# A nanobody interface with a bacterial galactosyldiacylglycerol synthase

The target was a bacterial galactosyldiacylglycerol synthase, possibly a single domain of it: MISLKLKDTGTYLGTVEERDLQVLINQLEEEHKADTDYFICLDTIDLLAENGGSKHLISLLQQAVGESEGVEIAWTKG

The starting binder was this nanobody, numbered sequentially along its chain: DVQLVESGGGLVQAGGSLRLSCAASGFTFDTLTEYWGRQAPGKGREWVSDILVIDGSTYYASSVKGRFTISRDNAKNTLYLQMNNLKPEDTALYYCVKGVLYGGRLDEEVWGQGTQVTVSS

In silico complex, binder last:
């Protein structure tokens, strides 16, 4: 069970499954599989949707980004 | 200012049940994630359970899984926590939090003041 939060404010986004976290890791990390934060913009969301991101994950991220240019999110295993 | 108001707490014997409610005072708002937390005397806050409004998914802390059930009434925009088989360790101030959407984007969290649950042996 994985908690997602906005990095800057700590605002809780929601809980996702470990499969969703694996998609984030697979698509966004190049060197370190233990990274706990990511910059997410609309292009990032499109990439995730094209590469196995669940509708649950995509919906959470879309609402986190909203109309902004992007947000940093962090995750923790709980 | 919008505030969340919890109700349904009280004193109950171990093995008993309580149902907590959380409603917004004032205007309604769209939310992304709604959750219950608790804080026992002299301890830090502990996450208990959440529900994602988008798809209704629910998650539970291991200490309450199988005993507690989170739910929402969408028509009333009210969050519930059904607590069964209560134990003295469940004694805490229970509070709800809702992540508010503004313009389709997560903007802020709104917090309740909490409702006390006391479980006696």
């Amino acid at each position: 069970m994985i908690s997602l939060k906005l990095k800057d404010t700590g605002t809780y986004l929601g809980t996702v499954e470990e499969r969703d976290l694996q998609v984030l890791i697979n698509q966004l990390e190049e060197e370190h599989k233990a990274d706990t934060d990511y910059f997410i913009c609309l292009d990032t969301i499109d990439l995730l949707a094209e590469n196995g991101g669940s509708k649950h994950l995509i919906s959470l991220l879309q609402q986190a980004v909203g109309e902004s240019e992007g947000v940093e999110i962090a995750w923790t295993k709980g | 200012d919008v505030q969340l108001v919890e109700s349904g707490g009280g004193l109950v014997q171990a093995g008993g049940s309580l149902r907590l409610s959380c409603a917004a005072s004032g205007f309604t708002f769209d939310t992304l994630t709604e959750y219950w937390g608790r804080q026992a005397p002299g301890k830090g806050r502990e996450w208990v359970s959440d529900i994602l409004v988008i798809d209704g998914s629910t998650y539970y802390a291991s200490s309450v899984k199988g005993r507690f059930t989170i739910s929402r009434d969408n028509a009333k925009n009210t969050l519930y926590l059904q607590m069964n088989n209560l134990k003295p360790e469940d004694t805490a101030l229970y509070y709800c939090v809702k992540g508010v959407l503004y313009g389709g984007r997560l903007d802020e969290e709104v917090w309740g003041q909490g409702t006390q649950v006391t479980v006696s042996s």

All structures and rankings here were predicted by computer, and none was measured in an experiment.

## Side chains in CDR3 and CDR2

E109Y, in the binder's CDR3, ranked worse than the starting design, which served as the first incumbent. The mutation exchanged a flexible acid for a bulky aromatic ring. Neither version could be placed reliably on the target, so no contact could account for the difference.

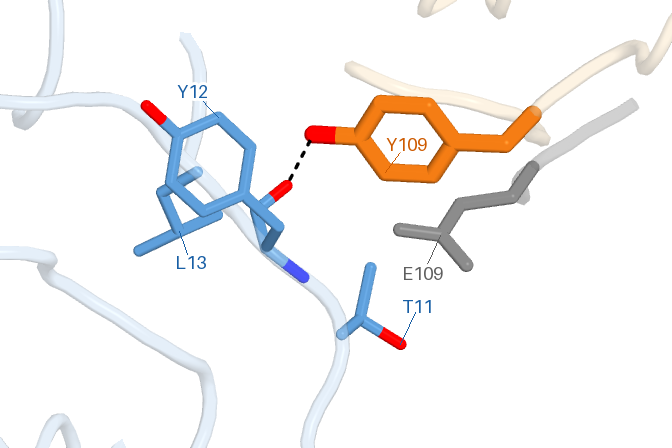
The E109Y site, with the old side chain in gray, the new one in orange and target residues T11, Y12 and L13 in blue. Throughout, dashed lines are the polar contacts of just the one model drawn; the text follows the consensus of the predictions, so the two can differ.

In CDR2, D50T also ranked worse than the start. Threonine kept a polar group but removed the negative charge and added a branch next to the backbone. The binding geometry was again too uncertain to interpret.

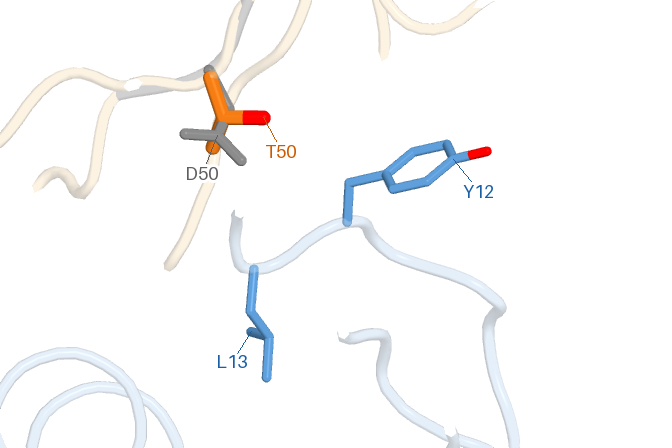
D50T with target Y12 and L13, the old binder laid onto the new pose.

The mutant E109F ranked worse as well, and it too lacked a trustworthy pose. With or without a hydroxyl, an aromatic ring at this CDR3 position was less favored than glutamate.

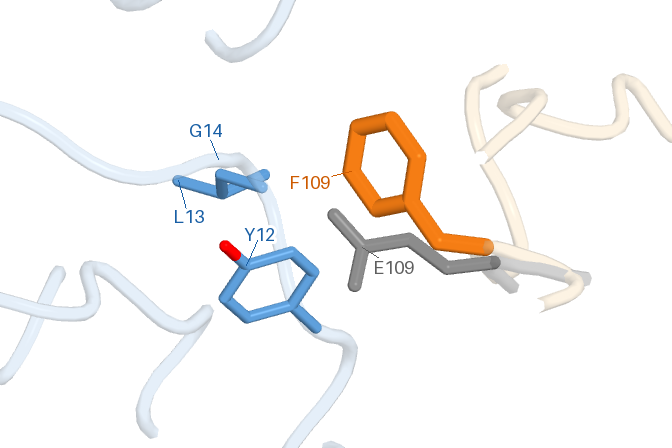
E109F with target Y12, L13 and G14, the old binder superposed on the new pose.

With G99T in CDR3, the design ranked far better and became the incumbent. The nanobody now took a well-defined position, in which T99 formed a hydrogen bond to the backbone of target Y12. Threonine supplies a hydroxyl and permits fewer backbone conformations than glycine, so it may have both anchored CDR3 to this target loop and limited its motion. All later mutants carried T99.

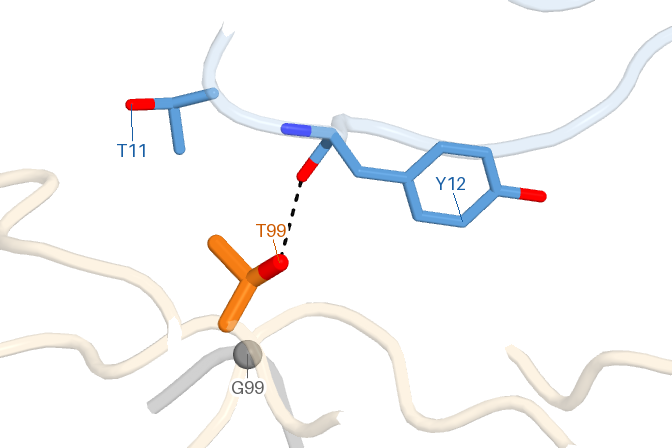
G99T beside target T11 and Y12.

On this background, E109N ranked worse. The binder's E109 had rested against target T11 and hydrogen-bonded to the backbone of target Y12. Asparagine preserved both interactions and added packing against Y12, although binder Y59 lost its contact with target T15. Since tyrosine, phenylalanine and asparagine all fell short, the position may favor glutamate's charge or its slender reach, but the local contacts did not establish why.

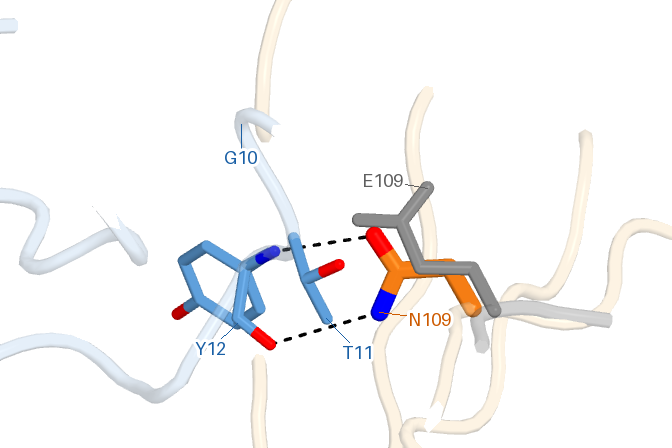
E109N with target G10, T11 and Y12.

## Packing against the target's helices and Y12–L13 segment

The CDR2 mutation L52N left the ranking about the same, and the incumbent was retained. Leucine had lain against the helical target residues H56, S59 and L60, whereas asparagine reached only H56. Elsewhere, binder T33 lost its packing on target L13, and hydrogen bonds disappeared between binder W47 and target Y12 and between binder S57 and target H56. A new hydrogen bond from binder Y59 to H56 may have offered some compensation. Leucine's broader nonpolar contact appeared dispensable.

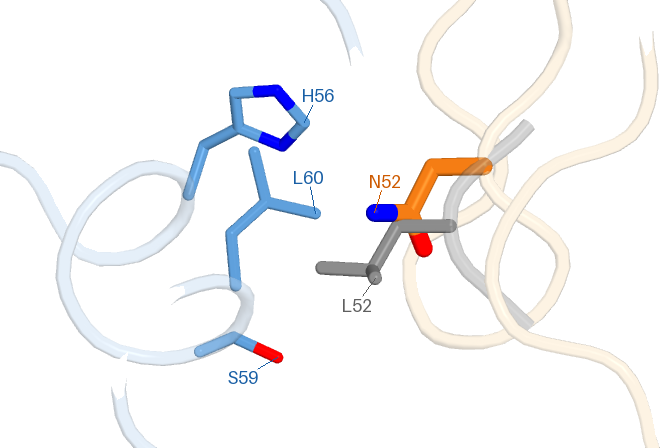
L52N facing target H56, S59 and L60.

L32A, in CDR1, ranked far worse. The binder's leucine had spanned target L13, on a strand, and target L60 and Q63, on a helix, while alanine touched only Q63. The backbone of binder I54 gained a hydrogen bond to Q63, but binder D50 lost one to target T15. The likeliest cost was the missing hydrophobic contact, since a methyl group is too short to cover the target's leucines.

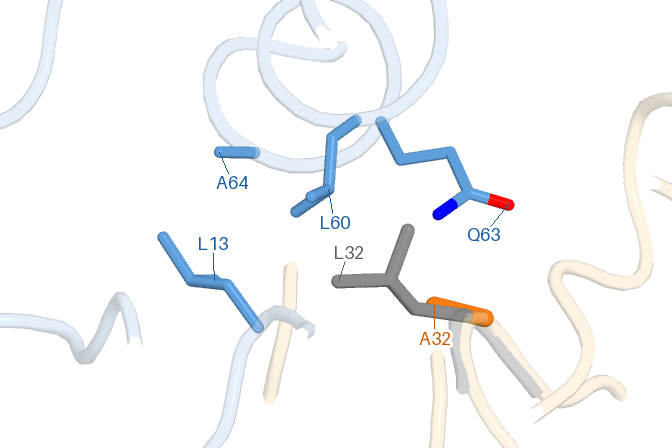
L32A among target L13, L60, Q63 and A64.

At the neighboring binder position, T33L ranked far worse than the incumbent. Threonine had fitted against target Y12 and L13 while hydrogen-bonding to the L13 backbone. With leucine there, the complex no longer had a dependable pose. A larger side chain without a hydroxyl was probably ill suited to a site so close to the target's polar main chain.

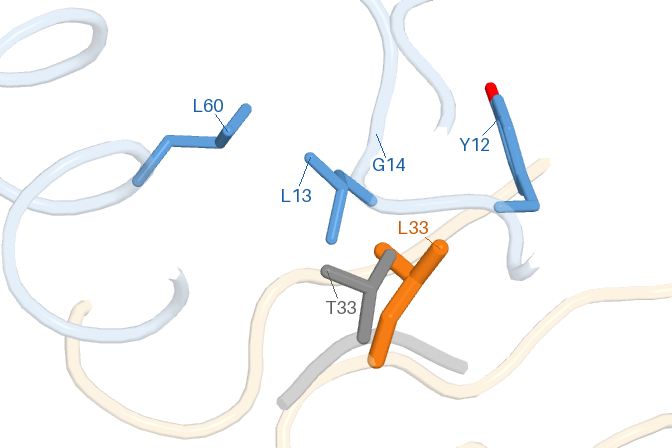
T33L with target Y12, L13, G14 and L60.

Y35F, also in CDR1, ranked roughly level with the incumbent and was not adopted. Phenylalanine leaned on target Y12 as tyrosine had, although binder T33 lost its packing against target L13. The ring seemed to provide what this position contributed, with little need for the hydroxyl.

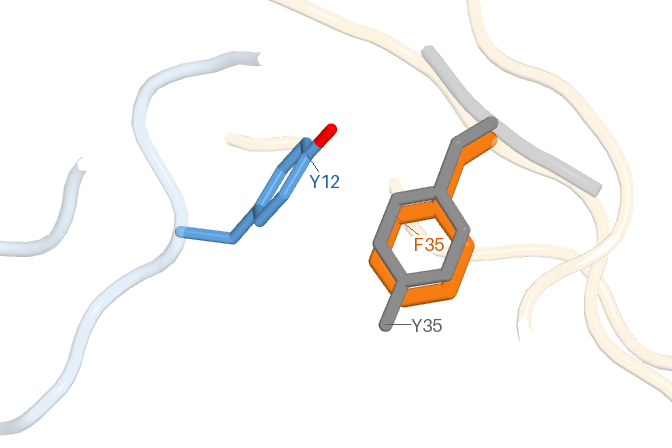
Y35F next to target Y12.

The T33I mutant ranked far worse. In place of threonine's packing and hydrogen bond at target Y12 and L13, there was no arrangement that could be trusted. Isoleucine shares threonine's branch at the beta carbon, so branching alone was insufficient. Together with T33L, this suggested a need for the hydroxyl, for small size, or for both.

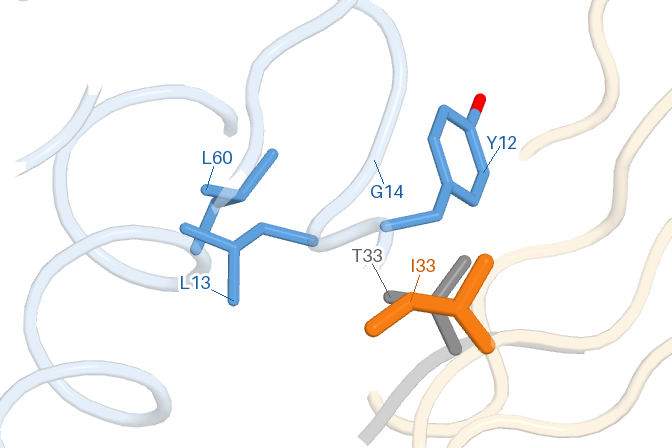
T33I with target Y12, L13, G14 and L60.

## CDR3 and CDR1 along the target's helix and loops

G104F, in CDR3, produced a design that ranked far worse. The binder's glycine had made a main-chain hydrogen bond with the backbone of target E67, in a loop, and the mutant could not be positioned with confidence. Glycine lets backbones approach closely and adopts angles that are costly for other residues. Phenylalanine may have obstructed that approach or distorted CDR3.

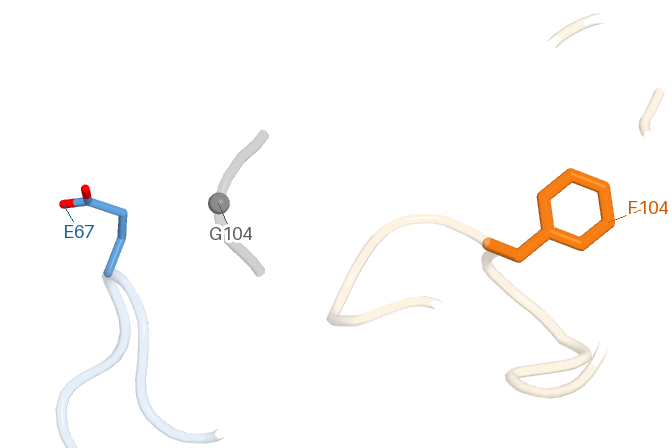
G104F near target E67, the mutant laid onto the earlier design's pose.

Back in CDR1, L32G ranked far worse. Leucine's packing on target L13, L60 and Q63 gave way to a hydrogen bond from the glycine backbone to Q63. That target glutamine also gained hydrogen bonds with binder T33 and the backbones of binder V53 and I54. Meanwhile, binder T33 and L106 lost their packing on target L13 and L6, respectively, and binder D50 lost a hydrogen bond to target T15. As with alanine, added polar contacts apparently could not replace the leucine's nonpolar bulk.

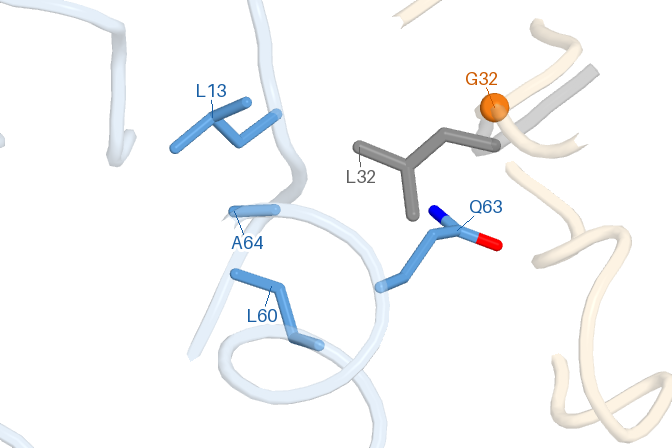
L32G among target L13, L60, Q63 and A64.

The CDR3 mutant L101K ranked far worse than the incumbent. Leucine had only grazed target Q63, and lysine brushed target Q63, G66 and E67 without forming a salt bridge. The clearer changes lay elsewhere, as binder L32 lost contact with target L13 and L60, and binder S57 lost its hydrogen bond to target H56. L101 may have supported the neighboring binder loops in a way that a charged residue could not, since its own faint contact did not explain so large an effect.

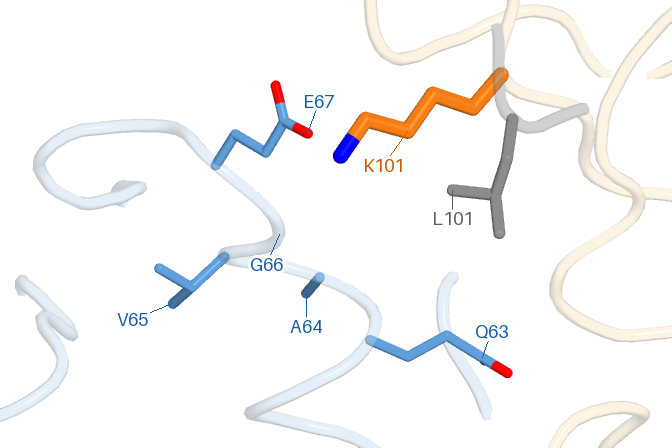
L101K alongside target Q63, A64, V65, G66 and E67.

E108G, further along CDR3, ranked far better and gave a new incumbent, G99T/E108G. Glutamate had made no lasting contact with the target, and glycine only skimmed target T11, so direct interactions did not account for the gain. Removing a charge from the binder's acidic run of D107, E108 and E109 may have eased repulsion, or glycine may have let the loop settle more comfortably.

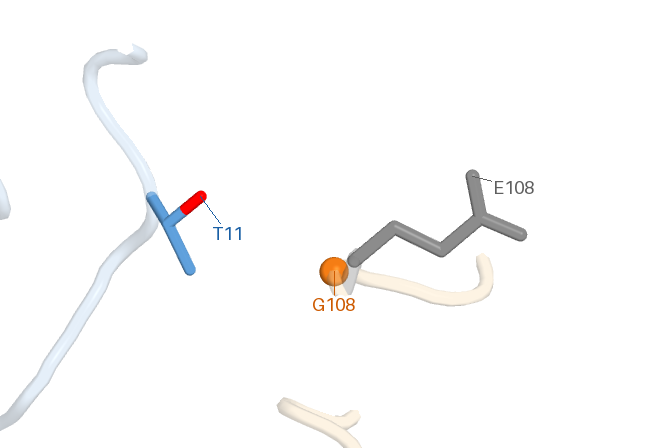
E108G near target T11.

## CDR2 and the target's Y12–E17 segment

Against that incumbent, D50L ranked far worse. The binder's aspartate had nestled against target Y12 and formed hydrogen bonds to Y12 and to both the side chain and backbone of target T15. The leucine mutant had no reliable placement. Leucine branches much as aspartate does, but its side chain cannot make hydrogen bonds. Since D50T had also ranked worse, albeit in a poorly defined complex, the site seemed to call for the carboxylate rather than just any polar group.

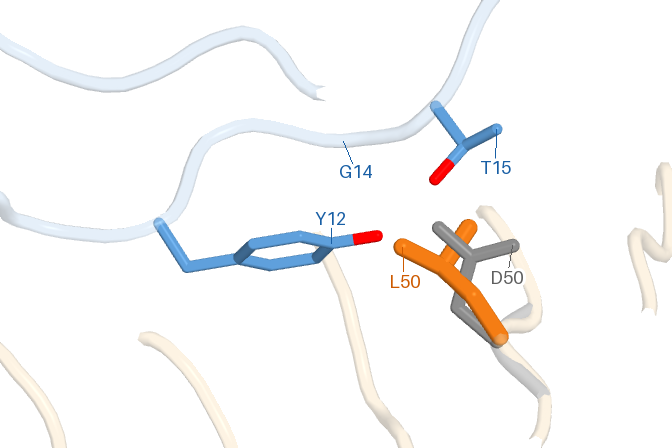
D50L with target Y12, G14 and T15, the mutant superposed on the earlier design's pose.

S57R, in CDR2, ranked better and was kept. Serine had hydrogen-bonded to target H56, whereas arginine lay against H56 and reached target E17 to form a salt bridge. Nearby, binder D55 gained a hydrogen bond to H56, and binder Y59 gained packing on target V16 and a hydrogen bond to E17. Arginine also came close to the like charge of target R19, and binder L32 lost contact with target L60. The salt bridge and the new contacts around it presumably outweighed those costs.

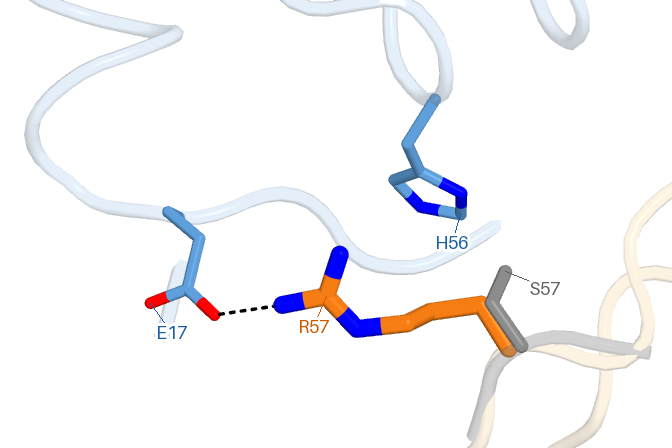
S57R with target E17 and H56.

## The assembled interface

The best design overall was S57R/G99T/E108G, which ranked far better than the start and had a confidently predicted interface.

Its sequence was: DVQLVESGGGLVQAGGSLRLSCAASGFTFDTLTEYWGRQAPGKGREWVSDILVIDGRTYYASSVKGRFTISRDNAKNTLYLQMNNLKPEDTALYYCVKTVLYGGRLDGEVWGQGTQVTVSS

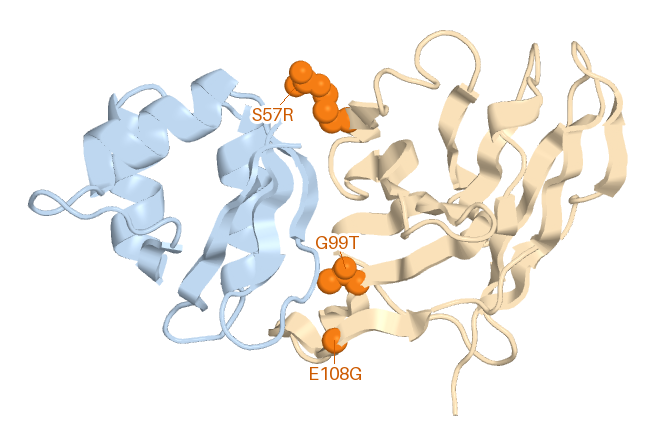
The whole final complex, with the target in pale blue, the binder in pale orange and the side chains that differ from the start as orange spheres.

The predictions favored a binder that met the target's Y12–T15 segment with compact polar side chains. Binder T99, T33 and D50 hydrogen-bonded to the backbone of target Y12, L13 and T15, respectively. Glutamate was preferred at binder position 109, which also engaged the Y12 backbone, while either tyrosine or phenylalanine at binder position 35 supplied a ring against Y12.

Around this polar center, the favored binder had leucine at 32 to cover target L13, and arginine at 57 to pair with target E17. Its CDR3 did best with leucine at 101 and glycine at 104 and 108, whereas position 52 in CDR2 tolerated asparagine as well as leucine. For predicted binding, the changes to avoid in the nanobody were shrinking L32, placing larger nonpolar residues at 33 or 50, introducing lysine at 101, adding bulk at 104, and trading E109 for an aromatic ring or asparagine.